# Side-chain replacements in an antibody Fv against CBG28086

Target, protein CBG28086 from Caenorhabditis briggsae: MPPFTNSNPGNMPNEAPVDEIRNIEMTQEQEAALSDAIARVRRIIHITVESQAADEVKLHILRKCTLINDIFDEILEADRRDFFEAEEPRYNALIQDLQDDFRMNII

Starting Fv: VH: QVQLVQSGAEVKKPGASVKVSCKASGYTLSFRFMHWVRQAPGQGLEWMGETFMGGDLTTYNEKFKGKATMTRDTSTSTAYMELSSLRSEDTAVYYCTIILSPSHGFDYWGQGTLVTVSS VL: DIVMTQTPLSLSVTPGQPASISCRSSQSDPIYLVLRQLEWYLQKPGQSPKLLIYKFSNRASGVPDRFSGSGSGTDFTLKISRVEAEDVGVYYCFQYSGTTGTFGQGTKLEIK

Predicted complex (target, then binder):
């Protein structure tokens, strides 16, 4: 049994049978990339919480962190190569936006 | 699948130190956070802290600052927790555990390492 | 200091009957509330703890659907719709904020 239940997103592309698509798990390289992204967001959380910034600035940053973490949770729950490939550009854009705000307001 | 194997039980005298190891297999841990949890005999679970396996980011429960030191060796996929200045109150089972996702909780636990401190 | 208070601390249940365990967090700081995760663990006798519920109400892989989690704000509940003999052990709630984790004191469940 996989560690996460797959939330079937409805109409999957039909390039391969649905069960084969859902069973094509992420590569080690994809897992490493996701792990780096997770660690990066976690470090921002840690530094932000301990920073001297005003609470409203901290909350702004932390809400972005939780939105990105929700994407990570979905990717890990799906554990599918195609799902990671679709979401990676999205979470990378959000992390870049987060990093810009973090640099401007926290460090 | 992640498997966490801890070092064996230890018996120590007060004032000594002990280093518990936790070796991971099944995933590259350099991108994960390892957590440590203790359980004194007949007592509940206590969260001790976390360390990032891929870099220098460690957070301690305030209760254990100065008592515990958490480190890692990425080349062997092993996390370590050292307890210093041991007292009888440090007698406990020490668990390593890991999360796979920011919101998923501790899916994988080591088998626990009993540390006994007696005079 | 954050405290997670569980009630009851001990439960004796006839097999097939429901059980309910409550957990209350002392944490009200908005910084930590935005990050808060709430989890439930079972430690069976002689074993490492096992994740039951994460993210307030999601069952972990392999956990039977007779287990459910609910709650919001500072008050959370674990329910077992029909207790079975294999459910014996100590149940812990756990709050984690991405920087700080705290377990409840535990609830021992026994079969009578």
């Amino acid at each position: 049994m996989p560690p996460f239940t797959n939330s079937n997103p409805g109409n999957m592309p039909n390039e391969a049978p649905v069960d084969e698509i859902r069973n094509i798990e992420m590569t080690q390289e994809q897992e490493a990339a996701l792990s780096d992204a997770i660690a990066r967001v976690r470090r921002i959380i840690h530094i932000t919480v301990e920073s001297q910034a005003a609470d409203e600035v901290k909350l702004h940053i932390l809400r972005k962190c939780t939105l990105i973490n929700d994407i990570f949770d979905e990717i890990l729950e799906a554990d599918r190569r195609d799902f990671f490939e679709a979401e990676e550009p999205r979470y990378n854009a959000l992390i870049q936006d987060l990093q810009d705000d973090f640099r401007m307001n926290i460090i | 699948q992640v498997q966490l194997v801890q070092s064996g039980a230890e018996v120590k005298k007060p004032g000594a130190s002990v280093k518990v190891s936790c070796k991971a297999s099944g995933y590259t841990l350099s991108f994960r956070f390892m957590h440590w949890v203790r359980q004194a005999p007949g007592q509940g679970l206590e969260w001790m802290g976390e360390t990032f396996m891929g870099g220098d980011l460690t957070t301690y429960n305030e209760k254990f600052k100065g008592k515990a030191t958490m480190t890692r060796d990425t080349s062997t996929s092993t996390a370590y927790m050292e307890l210093s200045s041991l007292r009888s109150e440090d007698t406990a089972v020490y668990y390593c555990t890991i999360i796979l996702s920011p919101s998923h909780g501790f899916d994988y636990w080591g088998q626990g390492t009993l540390v006994t401190v007696s005079s | 200091d954050i405290v997670m208070t569980q009630t009851p601390l001990s439960l004796s249940v006839t097999p097939g009957q429901p059980a309910s365990i409550s957990c209350r967090s002392s944490q009200s700081d908005p910084i930590y509330l935005v990050l808060r995760q709430l989890e439930w663990y079972l430690q069976k006798p002689g074993q490492s703890p096992k994740l039951l519920i994460y993210k307030f109400s999601n069952r972990a892989s392999g956990v039977p659907d007779r287990f459910s989690g609910s709650g919001s704000g500072t008050d959370f509940t674990l329910k077992i719709s029909r207790v079975e003999a294999e459910d014996v052990g100590v149940y812990y709630c756990f709050q984690y904020s991405g920087t700080t984790g705290t377990f409840g004191q535990g609830t021992k469940l026994e079969i009578k």

The site is helical. The heavy chain meets target S35, A39, R42, R43, H46 and the region around D73, while light CDR-L1 covers a largely nonpolar patch including target I45, V49, L59 and L62.

Binder residues are labeled heavy or light and numbered sequentially along each chain. Every structure and outcome here is computed, not measured. Each variant is built on the incumbent, the best design so far.

## Heavy F31->L/R32->S

In CDR-H1, heavy F31 rests against target S35, and heavy R32 has no steady contact. The predicted verdict is stabilizing for binding, and this variant becomes the incumbent.

Heavy L31 touches target E31, L34, S35 and L76, while heavy S32 stays unengaged. Leucine may fit better here, though neither replacement is tested alone.

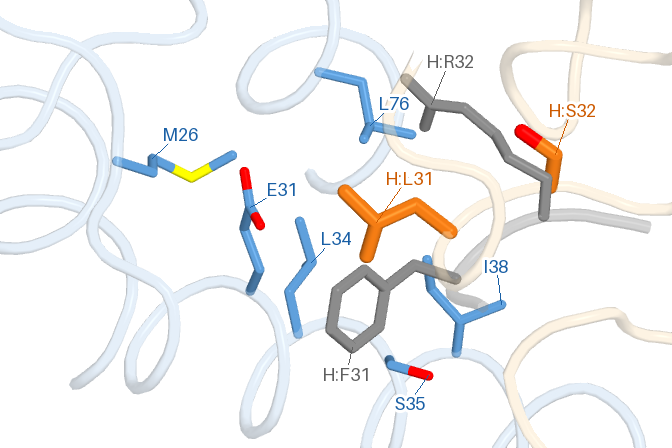
Heavy F31->L/R32->S near target E31, L34, S35 and L76, with old side chains overlaid in gray, new ones in orange and target residues in blue. The close-ups each come from a single predicted structure, whose polar contacts are dashed; the discussion ignores those that don't recur across predictions.

## Heavy P102->E/S103->D, light L35->F

Heavy P102 contacts target N69 and F72, heavy S103 hydrogen-bonds to target D73, and light L35 touches target I45 and L62. The computed binding verdict is unfavorable, so the incumbent stays.

Both new carboxylates lie near target D73, which loses its hydrogen bonds to heavy 101 and 103. Light F35 keeps the leucine's partners and adds target T66. Charge repulsion is a plausible cause.

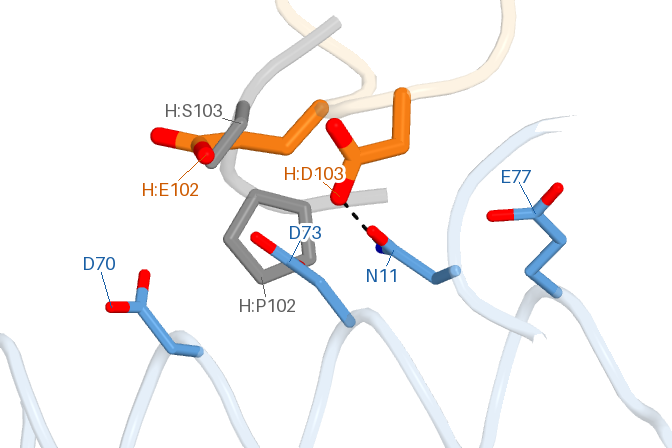
Heavy P102->E/S103->D near target D70, D73 and E77, with the old binder overlaid.

## Heavy T28->N, light D29->N

Heavy T28 hydrogen-bonds to target E31, and light D29 sits near the like-charged target D55. With these replacements, predicted binding stays put, as does the incumbent.

Heavy N28 preserves the hydrogen bond, and light N29 only grazes target D55. That repulsion apparently costs little.

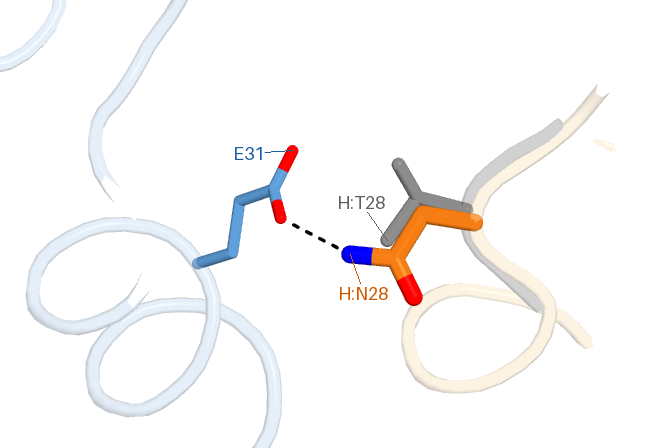
Heavy T28->N beside target E31.

## Heavy L31->W, light I31->Y

Heavy L31 nestles among target E31, L34, S35 and L76; light I31 meets target D55, K58 and L59. With both aromatics in place, the binder is predicted to underperform the incumbent by far.

Heavy W31 trades target L34 for I38, and light Y31 trades target D55 for L62. Heavy T28 and T59 lose their hydrogen bonds to target E31 and H46, suggesting that the added bulk shifts the Fv.

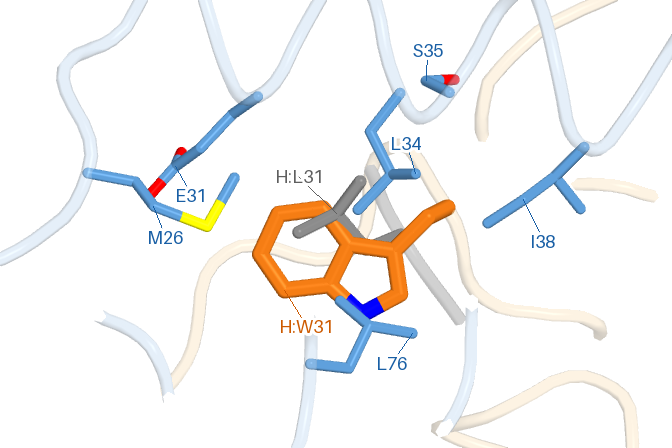
Heavy L31->W among target E31, L34, S35, I38 and L76.

## Heavy P102->I/S103->T

In CDR-H3, heavy P102 lies against target N69 and F72, and heavy S103 hydrogen-bonds to target D73. The modeled interaction gains strength, making this variant the incumbent.

Heavy I102 has no steady contact, and heavy T103 rests on target L76 and E77 without the former hydrogen bonds. These contacts do not explain the gain.

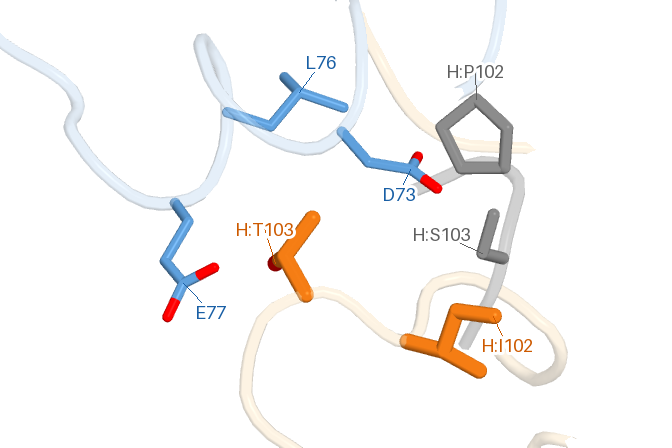
Heavy P102->I/S103->T near target D73, L76 and E77, with the old binder overlaid.

## Heavy F33->K/D56->W

Heavy F33 presses against target I38 and R42, and heavy D56 makes a backbone hydrogen bond with target R43. Affinity is expected to decrease sharply, and the incumbent holds.

Heavy K33 puts a positive charge beside target R42, while heavy W56 makes no lasting contact. Repulsion and lost contacts probably both contribute.

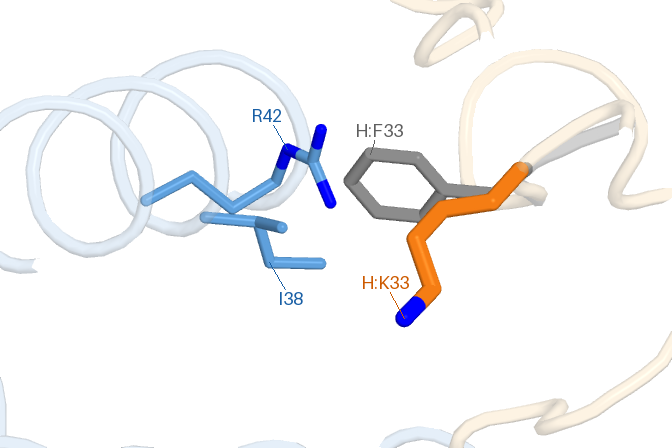
Heavy F33->K beside target I38 and R42.

## Heavy E50->R, light I31->L/Y32->R

Heavy E50 forms a salt bridge with target R42. Light I31 touches target D55, K58, L59 and L62, and light Y32 touches target V49. The predicted verdict is strongly destabilizing, and the variant is dropped.

No reliable pose emerges, so new contacts cannot be read. Turning the salt bridge into a pairing of like charges is one possible cause.

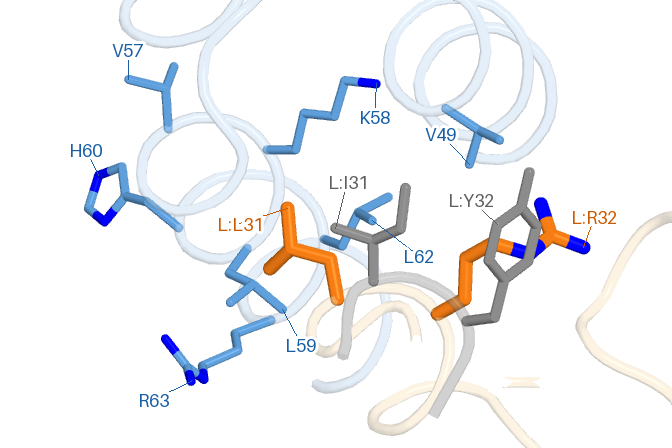
Light I31->L/Y32->R laid onto the earlier pose, near target V49, K58, L59 and L62.

## Heavy T28->D/F33->M

Heavy T28 touches target E31, and heavy F33 covers target I38 and R42. The computed binding verdict is very unfavorable, leaving the incumbent in place.

Heavy D28 brings negative charge near target E31, and heavy M33 retains only target R42. Either repulsion or loss of the flat aromatic ring could be responsible.

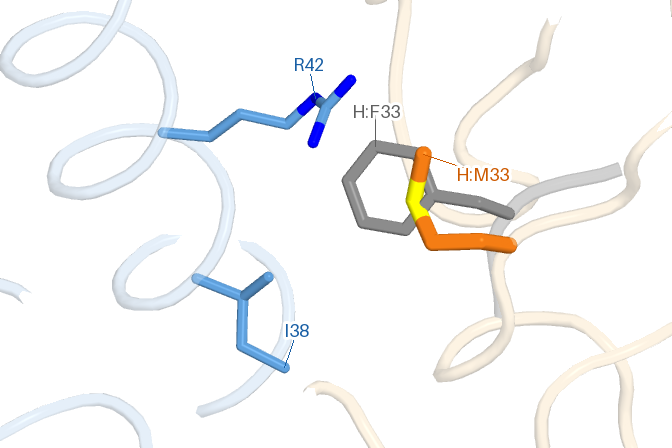
Heavy F33->M beside target I38 and R42.

## Heavy H104->N, light I31->H/L35->D

Heavy H104 grazes target E77. Light I31 contacts target D55, K58, L59 and L62, and light L35 contacts target I45 and L62. With these replacements, predicted binding goes far down, and none is kept.

Heavy N104 brushes target D73. Light H31 and D35 disengage, and neighboring light Y32 and V34 lose contacts too. Polar side chains seem poorly suited to this hydrophobic patch.

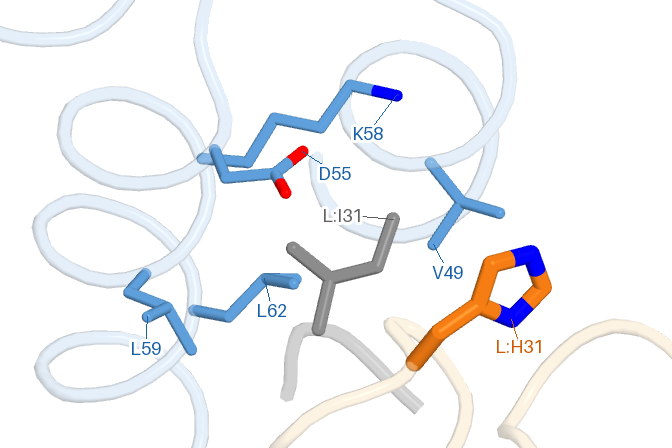
Light I31->H near target D55, K58, L59 and L62.

## Heavy L31->K/L57->V, light P30->L

Heavy L31 sits among target E31, L34, S35 and L76, heavy L57 meets target R42, and light P30 meets target L59. The variant is predicted to fall well short of the incumbent.

Heavy K31 forms salt bridges with target E31 and D79 but leaves L34 and S35. Heavy V57 adds target A39, light L30 scarcely reaches target L59, and heavy D56 loses its bond to target R43. The new ion pairs apparently cannot offset these losses.

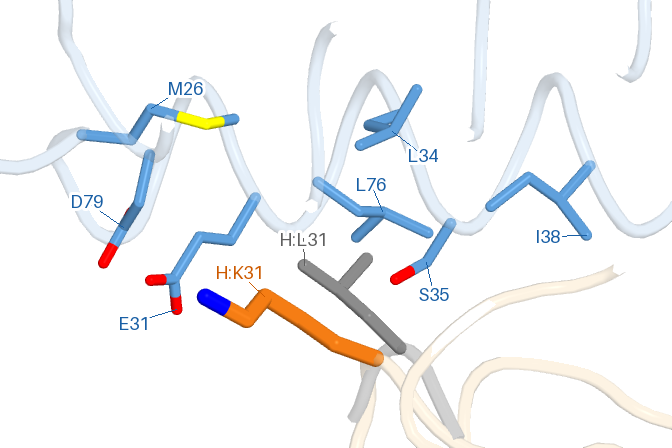
Heavy L31->K among target E31, L34, S35, L76 and D79.

## Light I31->V/T99->V

Light I31 spans target D55, K58, L59 and L62, while light T99 touches target H46. The modeled interaction keeps the strength of the incumbent, which remains.

Light V31 gives up target L62, light V99 moves to target V49, and light G98 gains a backbone hydrogen bond with target H46. Small gains and losses may cancel.

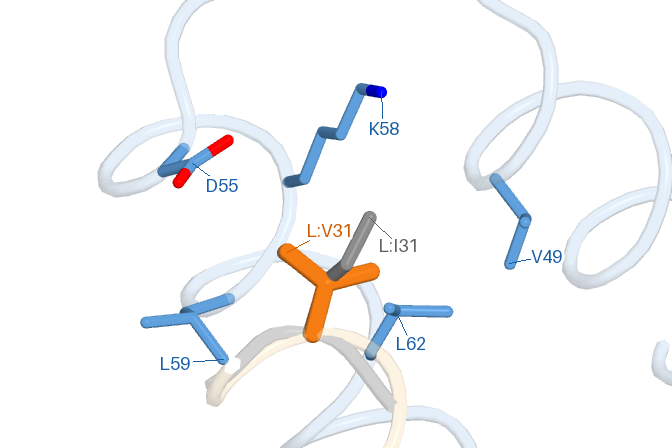
Light I31->V near target D55, K58, L59 and L62.

## Heavy D56->E/T103->R, light G98->L

Heavy D56 has a backbone bond with target R43, heavy T103 rests on target L76 and E77, and light G98 skims target R42, I45 and H46. Affinity is expected to stay about level, so the incumbent is unchanged.

Heavy E56 keeps the bond. Heavy R103 makes a salt bridge with target E77 and a backbone bond with D73. Light L98 contacts target R42 and I45, with a backbone bond to H46. The cost of ordering longer side chains may absorb the benefit.

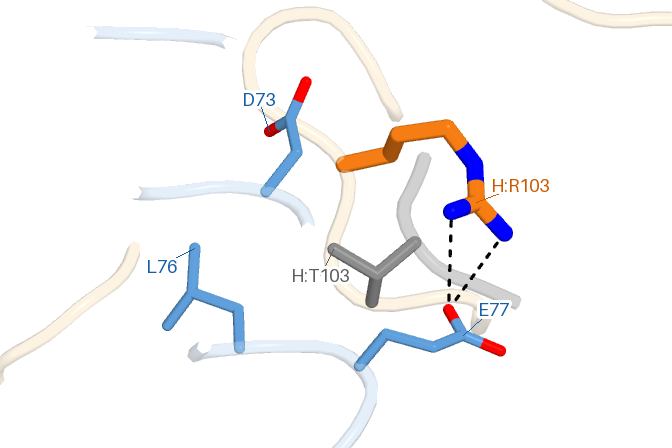
Heavy T103->R near target D73, L76 and E77.

## Heavy F33->D/T103->N

Heavy F33 lies against target I38 and R42, and heavy T103 against target L76 and E77. The predicted verdict is destabilizing, and the incumbent stands.

Heavy D33 forms a salt bridge with target R42, and heavy N103 hydrogen-bonds to target D73. Even a complementary charge may be a poor substitute for aromatic packing against arginine.

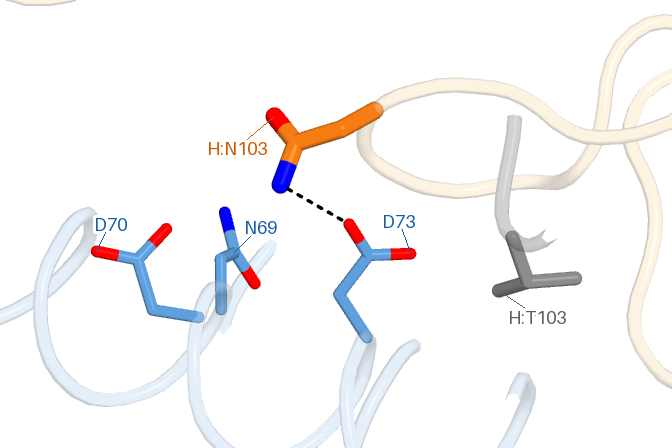
Heavy T103->N near target N69, D70 and D73, with the old binder overlaid.

## Heavy T103->S, light D29->S

Heavy T103 touches target L76 and E77, and light D29 lies near target D55. The computed binding verdict is neutral, so neither replacement carries forward.

Heavy S103 hydrogen-bonds to target D73, and light S29 to target D55. Such bonds may add little because they replace bonds to water.

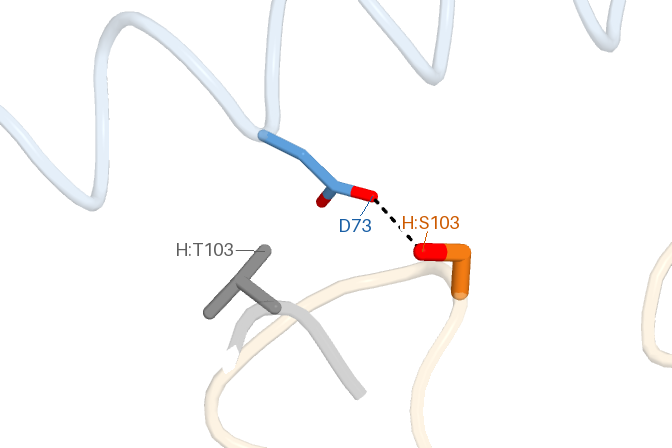
Heavy T103->S beside target D73, with the old binder overlaid.

## Light V34->L/G98->V/T99->K

Light V34 contacts target L59, L62 and R63. In CDR-L3, light G98 skims target R42, I45 and H46, and light T99 touches target H46. With these replacements, predicted binding goes up, and the variant becomes the incumbent.

Light L34 adds target T66, light V98 meets target V49, and light K99 keeps target H46 while forming a salt bridge with target E50. Heavy T59 and light P30 and Y32 lose packing contacts. The new packing and charge pairing plausibly outweigh this, though no single replacement can be credited.

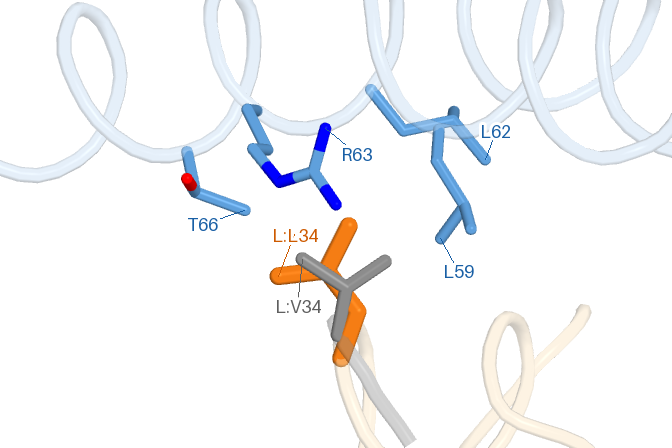
Light V34->L among target L59, L62, R63 and T66.

## The resulting design

The best design carries heavy F31->L/R32->S/P102->I/S103->T and light V34->L/G98->V/T99->K, and is predicted to bind far better than the start.

Final Fv: VH: QVQLVQSGAEVKKPGASVKVSCKASGYTLSLSFMHWVRQAPGQGLEWMGETFMGGDLTTYNEKFKGKATMTRDTSTSTAYMELSSLRSEDTAVYYCTIILSITHGFDYWGQGTLVTVSS VL: DIVMTQTPLSLSVTPGQPASISCRSSQSDPIYLLLRQLEWYLQKPGQSPKLLIYKFSNRASGVPDRFSGSGSGTDFTLKISRVEAEDVGVYYCFQYSVKTGTFGQGTKLEIK

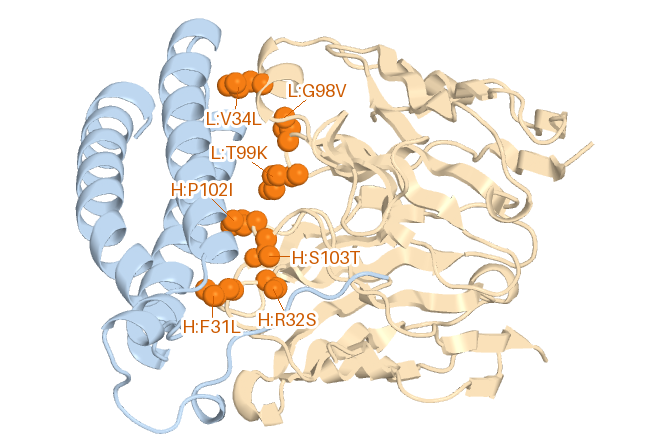
The whole complex, with the target pale blue, the binder pale orange and replaced side chains as orange spheres.

## What this target wants

Because replacements come in groups, preferences at single positions are inferences. Around target R42, the predictions favor aromatic heavy F33 and acidic heavy E50, with light Y96 supplying a hydrogen bond. They favor medium-sized aliphatic side chains at heavy 31, against target L34 and L76, and at light 31, 34 and 35, around target L59 and L62.

Near target D73, the favored design pairs uncharged heavy I102 and T103 with a salt bridge from light K55, although heavy 103 also appears to tolerate serine or arginine. Nonpolar light 98 and basic light 99 suit target V49 and E50.

The predictions disfavor positive charge facing target R42, acids beside target E31 or D73, large aromatics at heavy and light 31, and polar residues on the hydrophobic patch. Extra salt bridges or hydrogen bonds do not reliably improve predicted binding, especially when they cost packing.